The target is the DNA polymerase beta domain protein region from Chloroflexota.

Target sequence: MGADISFDTIFADTPVVVAWLFGSRAGGRVHARSDFDIAVLFAPETTREERARWRLELIGRLSAAYRSDAIDLAVLNDAPPLLRYEALRPRHVLYNRNDEERVAFEVRTMQEWFDWAPRYRRMLRARMKQFAEGNVRLGP

Starting binder, a minibinder: MKKLSEEALEEYEELIEMLESLPDIYEKYIESGFSDSDKFPESHNEEKDSVLEQLEEFKRRNS

Predicted starting complex, target first:
Amino acid sequence: MGADISFDTIFADTPVVVAWLFGSRAGGRVHARSDFDIAVLFAPETTREERARWRLELIGRLSAAYRSDAIDLAVLNDAPPLLRYEALRPRHVLYNRNDEERVAFEVRTMQEWFDWAPRYRRMLRARMKQFAEGNVRLGP
Amino acid sequence: MKKLSEEALEEYEELIEMLESLPDIYEKYIESGFSDSDKFPESHNEEKDSVLEQLEEFKRRNS
């Protein structure tokens, strides 16, 4: 019943630049009541206080549009790297005002997420080396 | 990021498709609980690292 949502109507009069659908529908468990996880990127000139006020307003708009009280809205401006990456991974864009800003944010998010991977790989190798040295210490 | 031509947007989408087609080897290894060292993802990561470098170069060219 919420399939005919006009995201332009929801977002166009707001400072939202991009919105994505992600979360439980992409690979998670489905509760008896489904969750809709939506991520937004606000214009960079917005303050944290403005984004918090818009988050509440937009949850109201989205809840009305989906006819559901199970809406969760993540503000990617304020989110940690894992949440940013998880929001982008399904590649399900709901609203996009500006390709340049979207692409810049997506590339930055991937760079930040995958910059961590080499350090994590070094940590794993060091741990595996310590394990192997302990295992091969058979003594005479 | 500067104004992206249609060709630049197509290049971006192709890079993203390449990245998405590669297995997320670190996630699989973490999910395994590090219990199987022969699944350590050294060779698979080289391809993903190459695509990530291309994305970084794309951003640099279009900044």

Every structure and effect described here comes from comparing computed models of the complex, and none has been measured.

## Mutant 1: Leu4→Lys

The first mutation to the binder is Leu4→Lys, and predicted binding worsens. Leu4, in the N-terminal loop, rests against target Glu100 and Val103 and makes a backbone hydrogen bond to Glu100. With lysine, the model finds no reliable placement for the binder. A charge might seem to suit Glu100, but the nonpolar contact with Val103 probably matters more. The starting design remains the current lead.

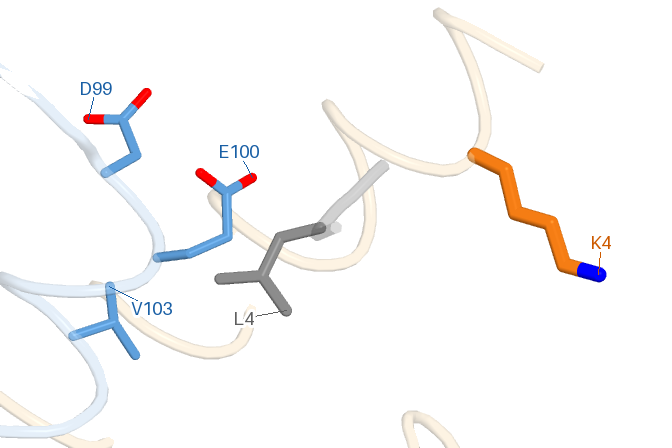
Binder Leu4→Lys beside target Asp99, Glu100 and Val103, with the old side chain gray, the new one orange and target residues blue. Each close-up shows one of several predicted models, with close polar atoms joined by dashes; the text follows the consensus of the predictions, so the two can differ.

## Mutant 2: Lys3→Arg

As a result of Lys3→Arg, predicted affinity decreases. Lys3, in the same loop, only grazes target Glu100, and arginine preserves its charge, yet the mutant has no dependable pose. So marginal a contact does not explain the loss. Lys3 stays.

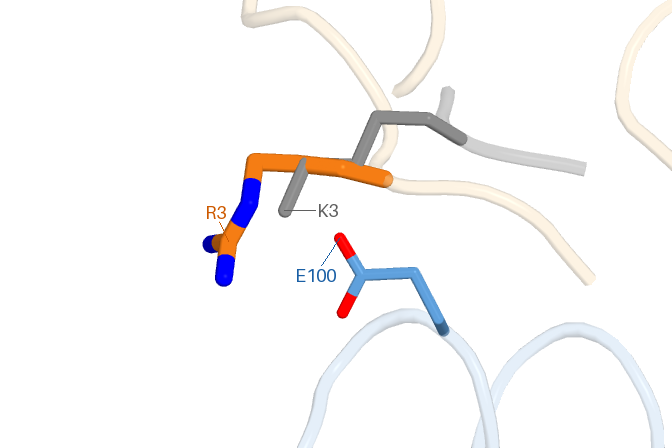
Binder Lys3→Arg near target Glu100.

## Mutant 3: Leu4→Tyr

In the Leu4→Tyr mutant, modelled recognition of the target is better. Tyrosine keeps leucine's contacts with target Glu100 and Val103 and adds Asp99, which becomes the partner for its backbone hydrogen bond. A ring with a polar tip plausibly suits this mixed acidic and nonpolar surface.

The whole binder also shifts. Its Lys2 now forms a backbone-to-backbone hydrogen bond with target Asp99 and lies against Glu100, while its Tyr26 reaches target Pro118. In exchange, binder Met1 leaves target Val103 and Ala104, and binder Tyr12 leaves Val107. This mutant becomes the current lead.

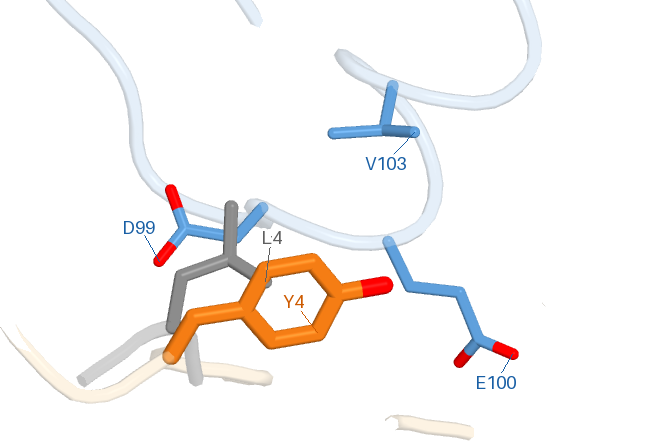
Binder Leu4→Tyr with target Asp99, Glu100 and Val103.

## Mutant 4: Tyr4→Phe and Glu31→Gln

Together, Tyr4→Phe and Glu31→Gln make predicted binding weaker, and the docking becomes uncertain. Phenylalanine removes only the hydroxyl from the ring lying on target Asp99, Glu100 and Val103. Binder Glu31, in helix 1, has no steady partner on the target. The hydroxyl is therefore the likelier loss, although a paired change cannot establish this. Neither mutation is kept.

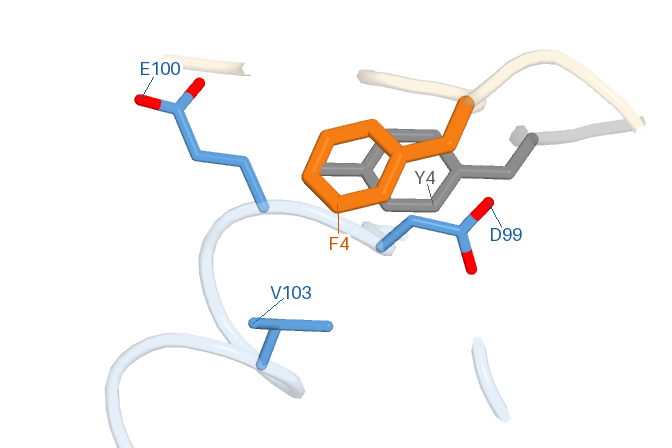
Binder Tyr4→Phe with target Asp99, Glu100 and Val103.

## Mutant 5: Glu56→Tyr and Lys59→Val

For Glu56→Tyr with Lys59→Val, the prediction is reduced binding. Both sit in binder helix 2, where Glu56 hydrogen bonds to target Gln111 and Lys59 lies across Val103 and Val107. No convincing complex emerges for the mutant. Valine may be too short to replace lysine's hydrocarbon stem, or tyrosine too bulky beside Gln111. The current lead is unchanged.

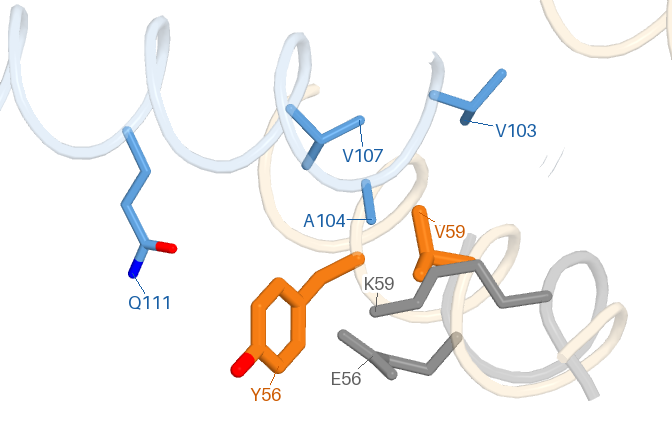
Binder Glu56→Tyr and Lys59→Val facing target Val103, Val107 and Gln111.

## Mutant 6: Tyr12→His

The next mutation is Tyr12→His, and computed binding worsens. From helix 1, Tyr12 both covers target Val103 and hydrogen bonds to Glu106. Histidine is shorter and more polar, so it may serve this double role less well, but the mutant's placement is too uncertain to show how. Tyr12 is retained.

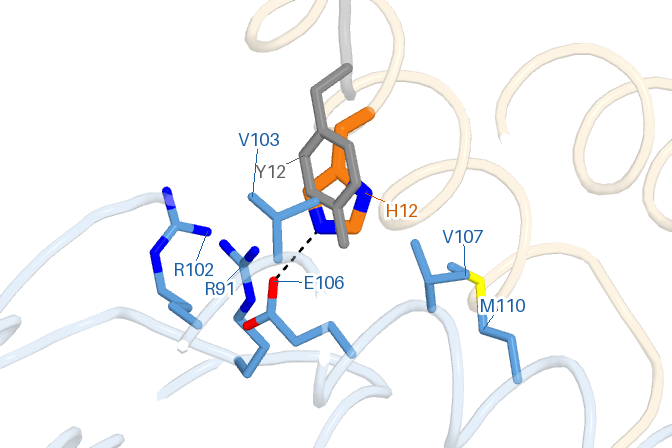
Binder Tyr12→His near target Val103, Glu106 and Val107.

## Mutant 7: Tyr4→Asn and Leu52→Glu

With Tyr4→Asn and Leu52→Glu, predicted affinity falls sharply, and no stable docking is found. Asparagine offers much less surface to target Asp99, Glu100 and Val103. Glutamate puts a charge in helix 2 where leucine sat against target Gln111, near several nonpolar side chains. Either could be costly, and both are discarded.

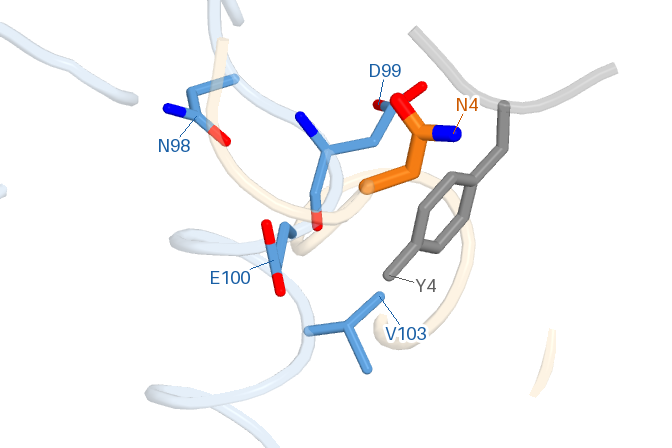
Binder Tyr4→Asn with target Asp99, Glu100 and Val103.

## Mutant 8: Lys3→Asn and Glu13→Tyr

In the mutant carrying Lys3→Asn and Glu13→Tyr, predicted recognition is poorer. Lys3 only brushes target Asp99, whereas Glu13 in helix 1 forms salt bridges with target Arg91 and Arg102. The mutant cannot be placed with confidence. Losing an acid between two arginines is the obvious explanation, but position 3 was sensitive in mutant 2 and may contribute. The current lead stands.

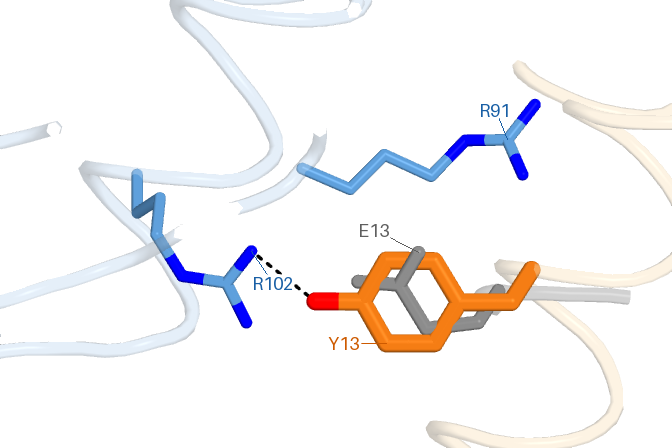
Binder Glu13→Tyr near target Arg91 and Arg102.

## Mutant 9: Leu55→Arg and Glu56→Gln

Combining Leu55→Arg with Glu56→Gln makes modelled binding much weaker and leaves the pose unresolved. In helix 2, Leu55 meets target Val107 and Glu56 hydrogen bonds to Gln111. Glutamine could in principle keep such a bond, so suspicion falls mainly on arginine, which brings a charge to a nonpolar contact. The pair is dropped.

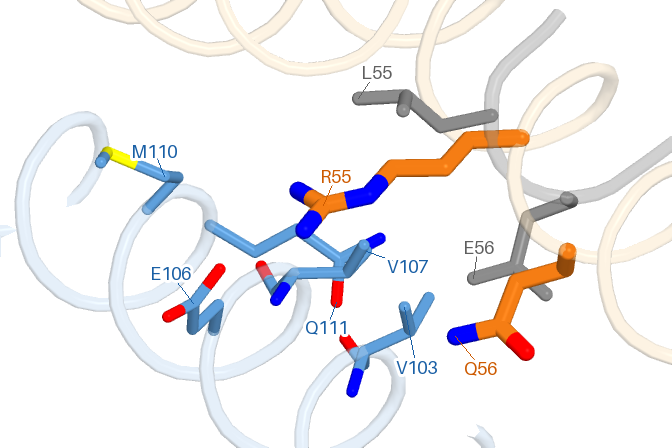
Binder Leu55→Arg and Glu56→Gln facing target Val107, Met110 and Gln111.

## Mutant 10: Met1→Asp

For Met1→Asp, the prediction is greatly reduced binding, with no trustworthy pose. The terminal methionine makes only glancing contact with target Arg97 and Asn98, which does not account for so large an effect. Repulsion from nearby target Asp99 and Glu100 is one possibility. Met1 stays.

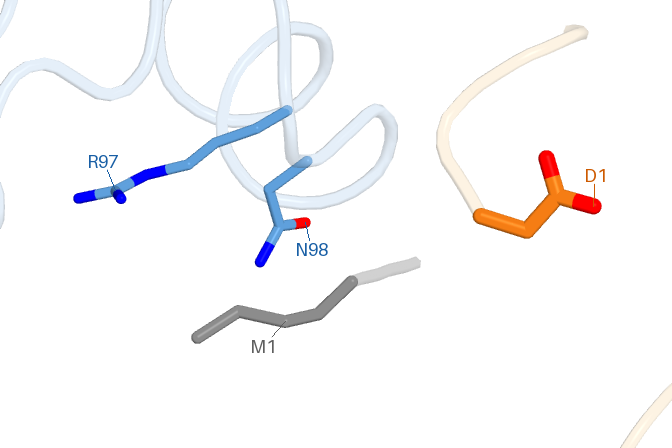
Binder Met1→Asp near target Arg97 and Asn98.

## Mutant 11: Ile16→Met and Pro23→His

Here helix 1 receives Ile16→Met and Pro23→His, and predicted binding improves greatly. Ile16 touched target Arg91, and the longer, more flexible methionine reaches Glu106 as well. Pro23 had no steady contact, but histidine settles against target Trp113 and Phe114 and hydrogen bonds to Trp113. Binder Glu20 also gains a salt bridge with target Arg89.

Histidine's polar ring appears well matched to this aromatic patch, and removing a proline may steady the helix. The two contributions cannot be separated, and both mutations pass into the new lead.

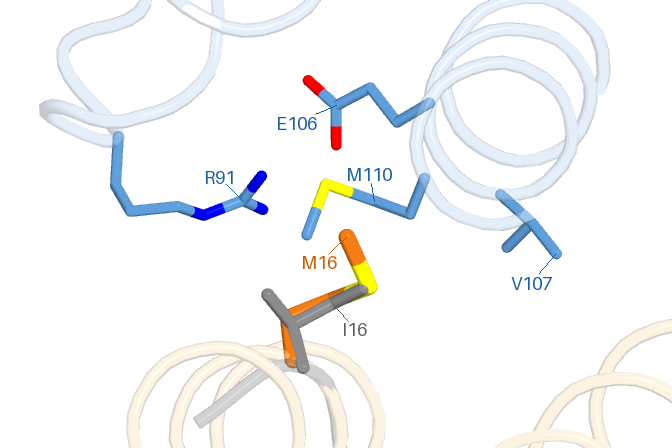
Binder Ile16→Met with target Arg91, Glu106 and Met110.

## Mutant 12: Glu31→Asp

After Glu31→Asp, predicted affinity is about the same. Glutamate had no steady contact, and aspartate only skims target Arg121 and Arg125, while binder Lys59 loses touch with target Val107. Opposite charges that hardly meet seem to add little. The current lead keeps Glu31.

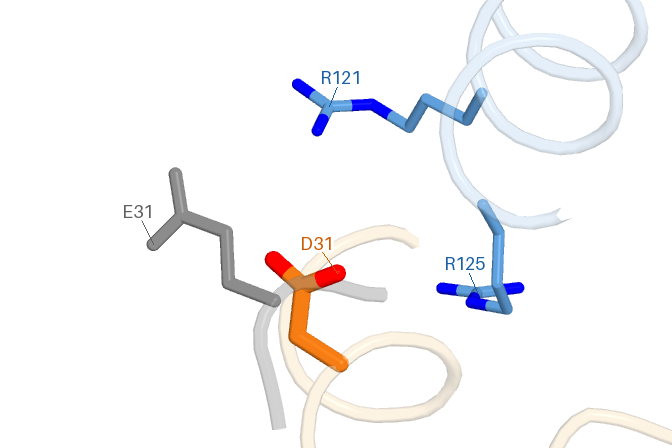
Binder Glu31→Asp near target Arg121 and Arg125.

## Mutant 13: Met16→Lys and Lys48→Pro

In the Met16→Lys, Lys48→Pro mutant, computed recognition is far poorer, and the binder has no settled position. Met16 lay against target Arg91 and Glu106, and lysine there may be repelled by the arginine. Lys48 lay against target Phe114, and proline both removes that long side chain and risks distorting helix 2. Neither is carried forward.

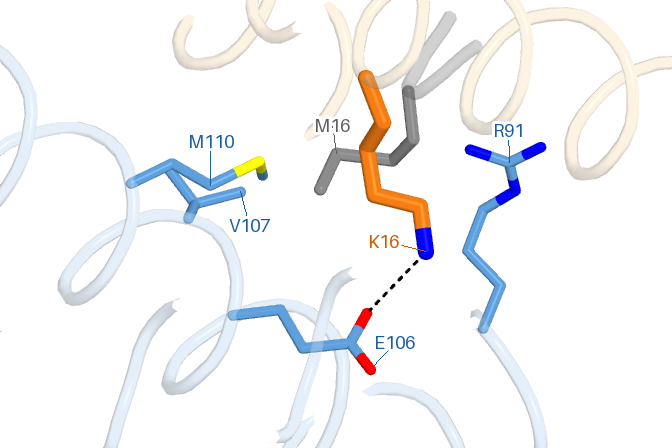
Binder Met16→Lys near target Arg91 and Glu106.

## Mutant 14: Ile30→Trp and Leu52→Phe

Introducing Ile30→Trp and Leu52→Phe makes predicted binding stronger. Ile30, late in helix 1, scarcely reached target Arg121 and Arg125. Tryptophan lies against both and makes a backbone hydrogen bond to Arg125, in keeping with the tendency of arginines to associate with aromatic rings. Leu52 met only target Gln111, whereas phenylalanine also reaches Val107, Met110 and Phe114.

Binder Met16 gains contact with target Met110, and binder Lys59 loses Val107. Both larger side chains probably fill space that was underused, though their shares of the gain are unknown. This mutant becomes the current lead.

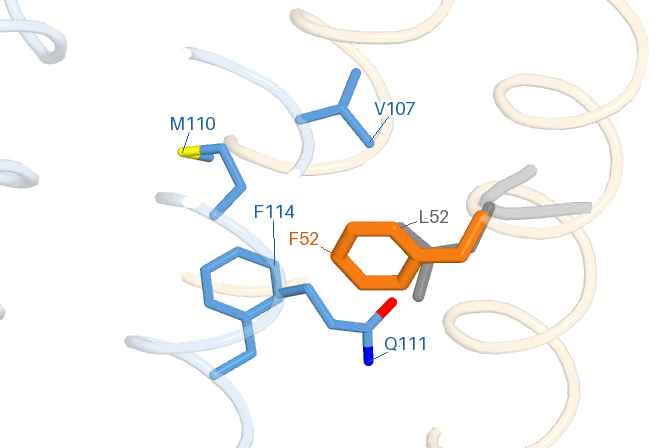
Binder Leu52→Phe with target Val107, Met110, Gln111 and Phe114.

## Mutant 15: Glu31→Asp and Ser37→Pro

For Glu31→Asp with Ser37→Pro, the prediction is little change in binding. Neither original residue holds a steady contact. Asp31 grazes target Arg121, and Pro37, in the loop between the helices, rests on target Arg122, but binder Trp30 loses its backbone hydrogen bond to Arg125. The gains and the loss may cancel. The current lead is retained.

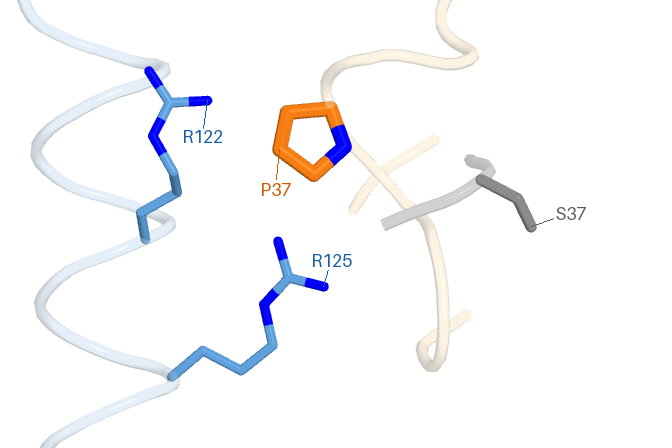
Binder Ser37→Pro near target Arg122 and Arg125.

## Mutant 16: Tyr12→His and Glu56→Asp

Tyr12→His returns, now with Glu56→Asp, and predicted binding worsens greatly. His12 preserves tyrosine's contact with target Val103 and its hydrogen bond to Glu106. Position 56, by now only just reaching target Val107, has no steady contact as aspartate.

The larger changes lie elsewhere. Binder Leu22 and Phe40 gain target Phe114, and binder Leu55 gains Gln111, but the N-terminus loosens: Met1 leaves target Arg97, and Lys2 loses its backbone pairing with Asp99 and its contact with Glu100. Since histidine was also unfavorable alone, the shorter side chain may keep its partners only by drawing the binder out of position. Asp56 may add to the cost. Both are rejected.

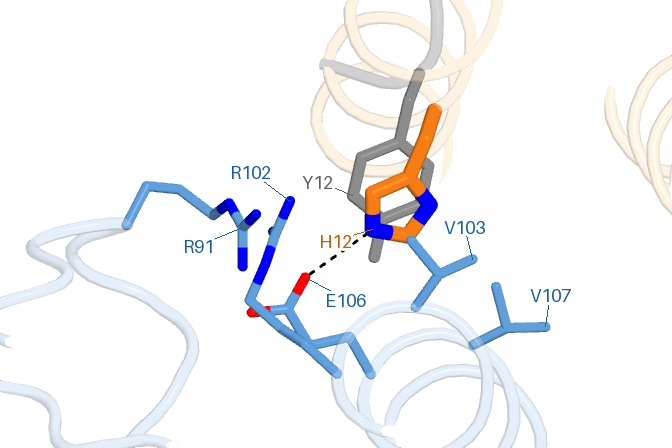
Binder Tyr12→His with target Arg102, Val103 and Glu106.

## Mutant 17: Glu20→Asp

Following Glu20→Asp, modelled affinity holds roughly level. Glu20, in helix 1, hydrogen bonds to target Tyr85 and forms a salt bridge with Arg89, while the shorter aspartate pairs with Arg91 instead. Binder Leu9 loses target Asp99 and binder Met16 loses Arg91, but a close approach of like charges, between binder Glu13 and target Glu106, is relieved. With arginines on either hand, an acid of either length apparently finds a partner. Glu20 stays.

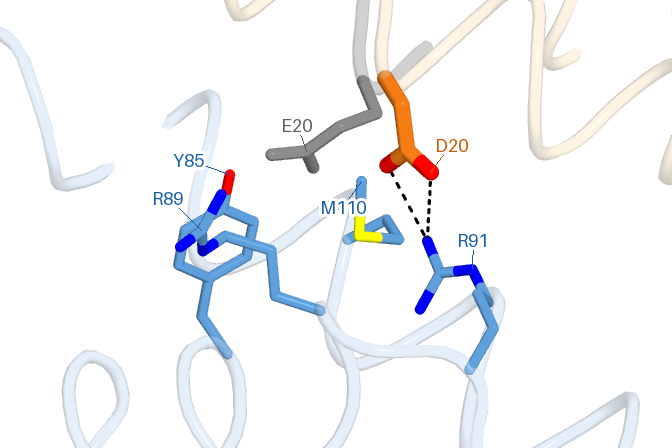
Binder Glu20→Asp among target Tyr85, Arg89 and Arg91.

## Mutant 18: Glu27→Gln and Phe52→Tyr

In the Glu27→Gln, Phe52→Tyr mutant, predicted recognition is poorer. Glutamine reduces the salt bridge between helix 1 and target Arg121 to a faint contact. Tyr52 still lies on target Val107 and Gln111 and hydrogen bonds to the backbone of Met110 and Gln111, but it gives up phenylalanine's packing against Met110 and Phe114. Binder Leu19 loses Phe114 too. The new hydrogen bonds apparently do not repay the combined loss of charge pairing and nonpolar contact. Neither mutation is adopted.

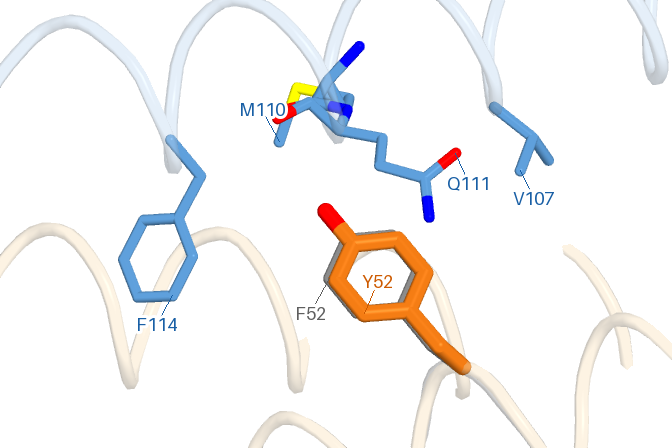
Binder Phe52→Tyr with target Val107, Met110, Gln111 and Phe114.

## What the target wants from a binder

The best design is mutant 14, which carries Leu4→Tyr, Ile16→Met, Pro23→His, Ile30→Trp and Leu52→Phe. It has a confidently modelled interface and is predicted to bind far better than the starting design.

Final binder: MKKYSEEALEEYEELMEMLESLHDIYEKYWESGFSDSDKFPESHNEEKDSVFEQLEEFKRRNS

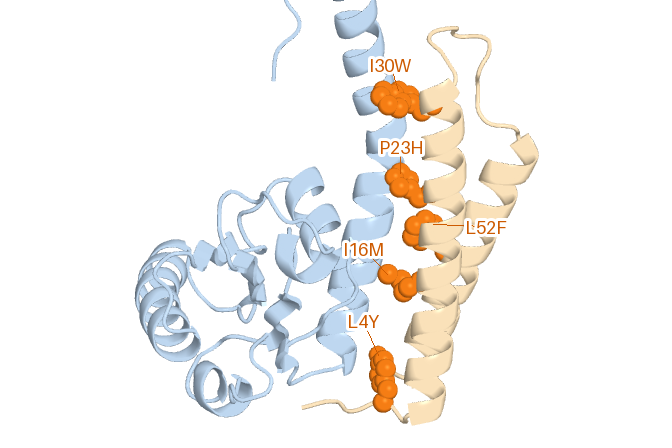
The final complex, with the target pale blue, the binder pale orange and side chains that differ from the start as orange spheres.

The predictions favor covering the target's nonpolar stripe of Val103, Val107, Met110 and Phe114 with large, mostly hydrophobic side chains. Binder Tyr12, Met16, Leu19, Phe52, Leu55 and Phe58 do this, helped by Lys48 and Lys59. Where the surface is mixed, the models favor rings with polar groups: binder Tyr4 at target Asp99 and Glu100, Tyr12 at Glu106, His23 at Trp113, and Trp30 at Arg121 and Arg125.

Along the edge, the favored arrangement sets acids opposite the target's arginines. Binder Glu13 pairs with Arg91 and Arg102, Glu20 with Arg89, and Glu27 with Arg121. Position 20 also tolerates aspartate, while the changes tried at peripheral positions 31 and 37 bring no clear gain.

The predictions argue against shortening Tyr12, replacing Tyr4, or disturbing the N-terminal residues beside target Arg97 to Glu100, even where their contacts look slight. On the less certain evidence of paired mutations, they also disfavor charges at binder positions 16, 52 and 55, a hydroxyl on Phe52, proline within helix 2, and removal of the acids at positions 13 and 27.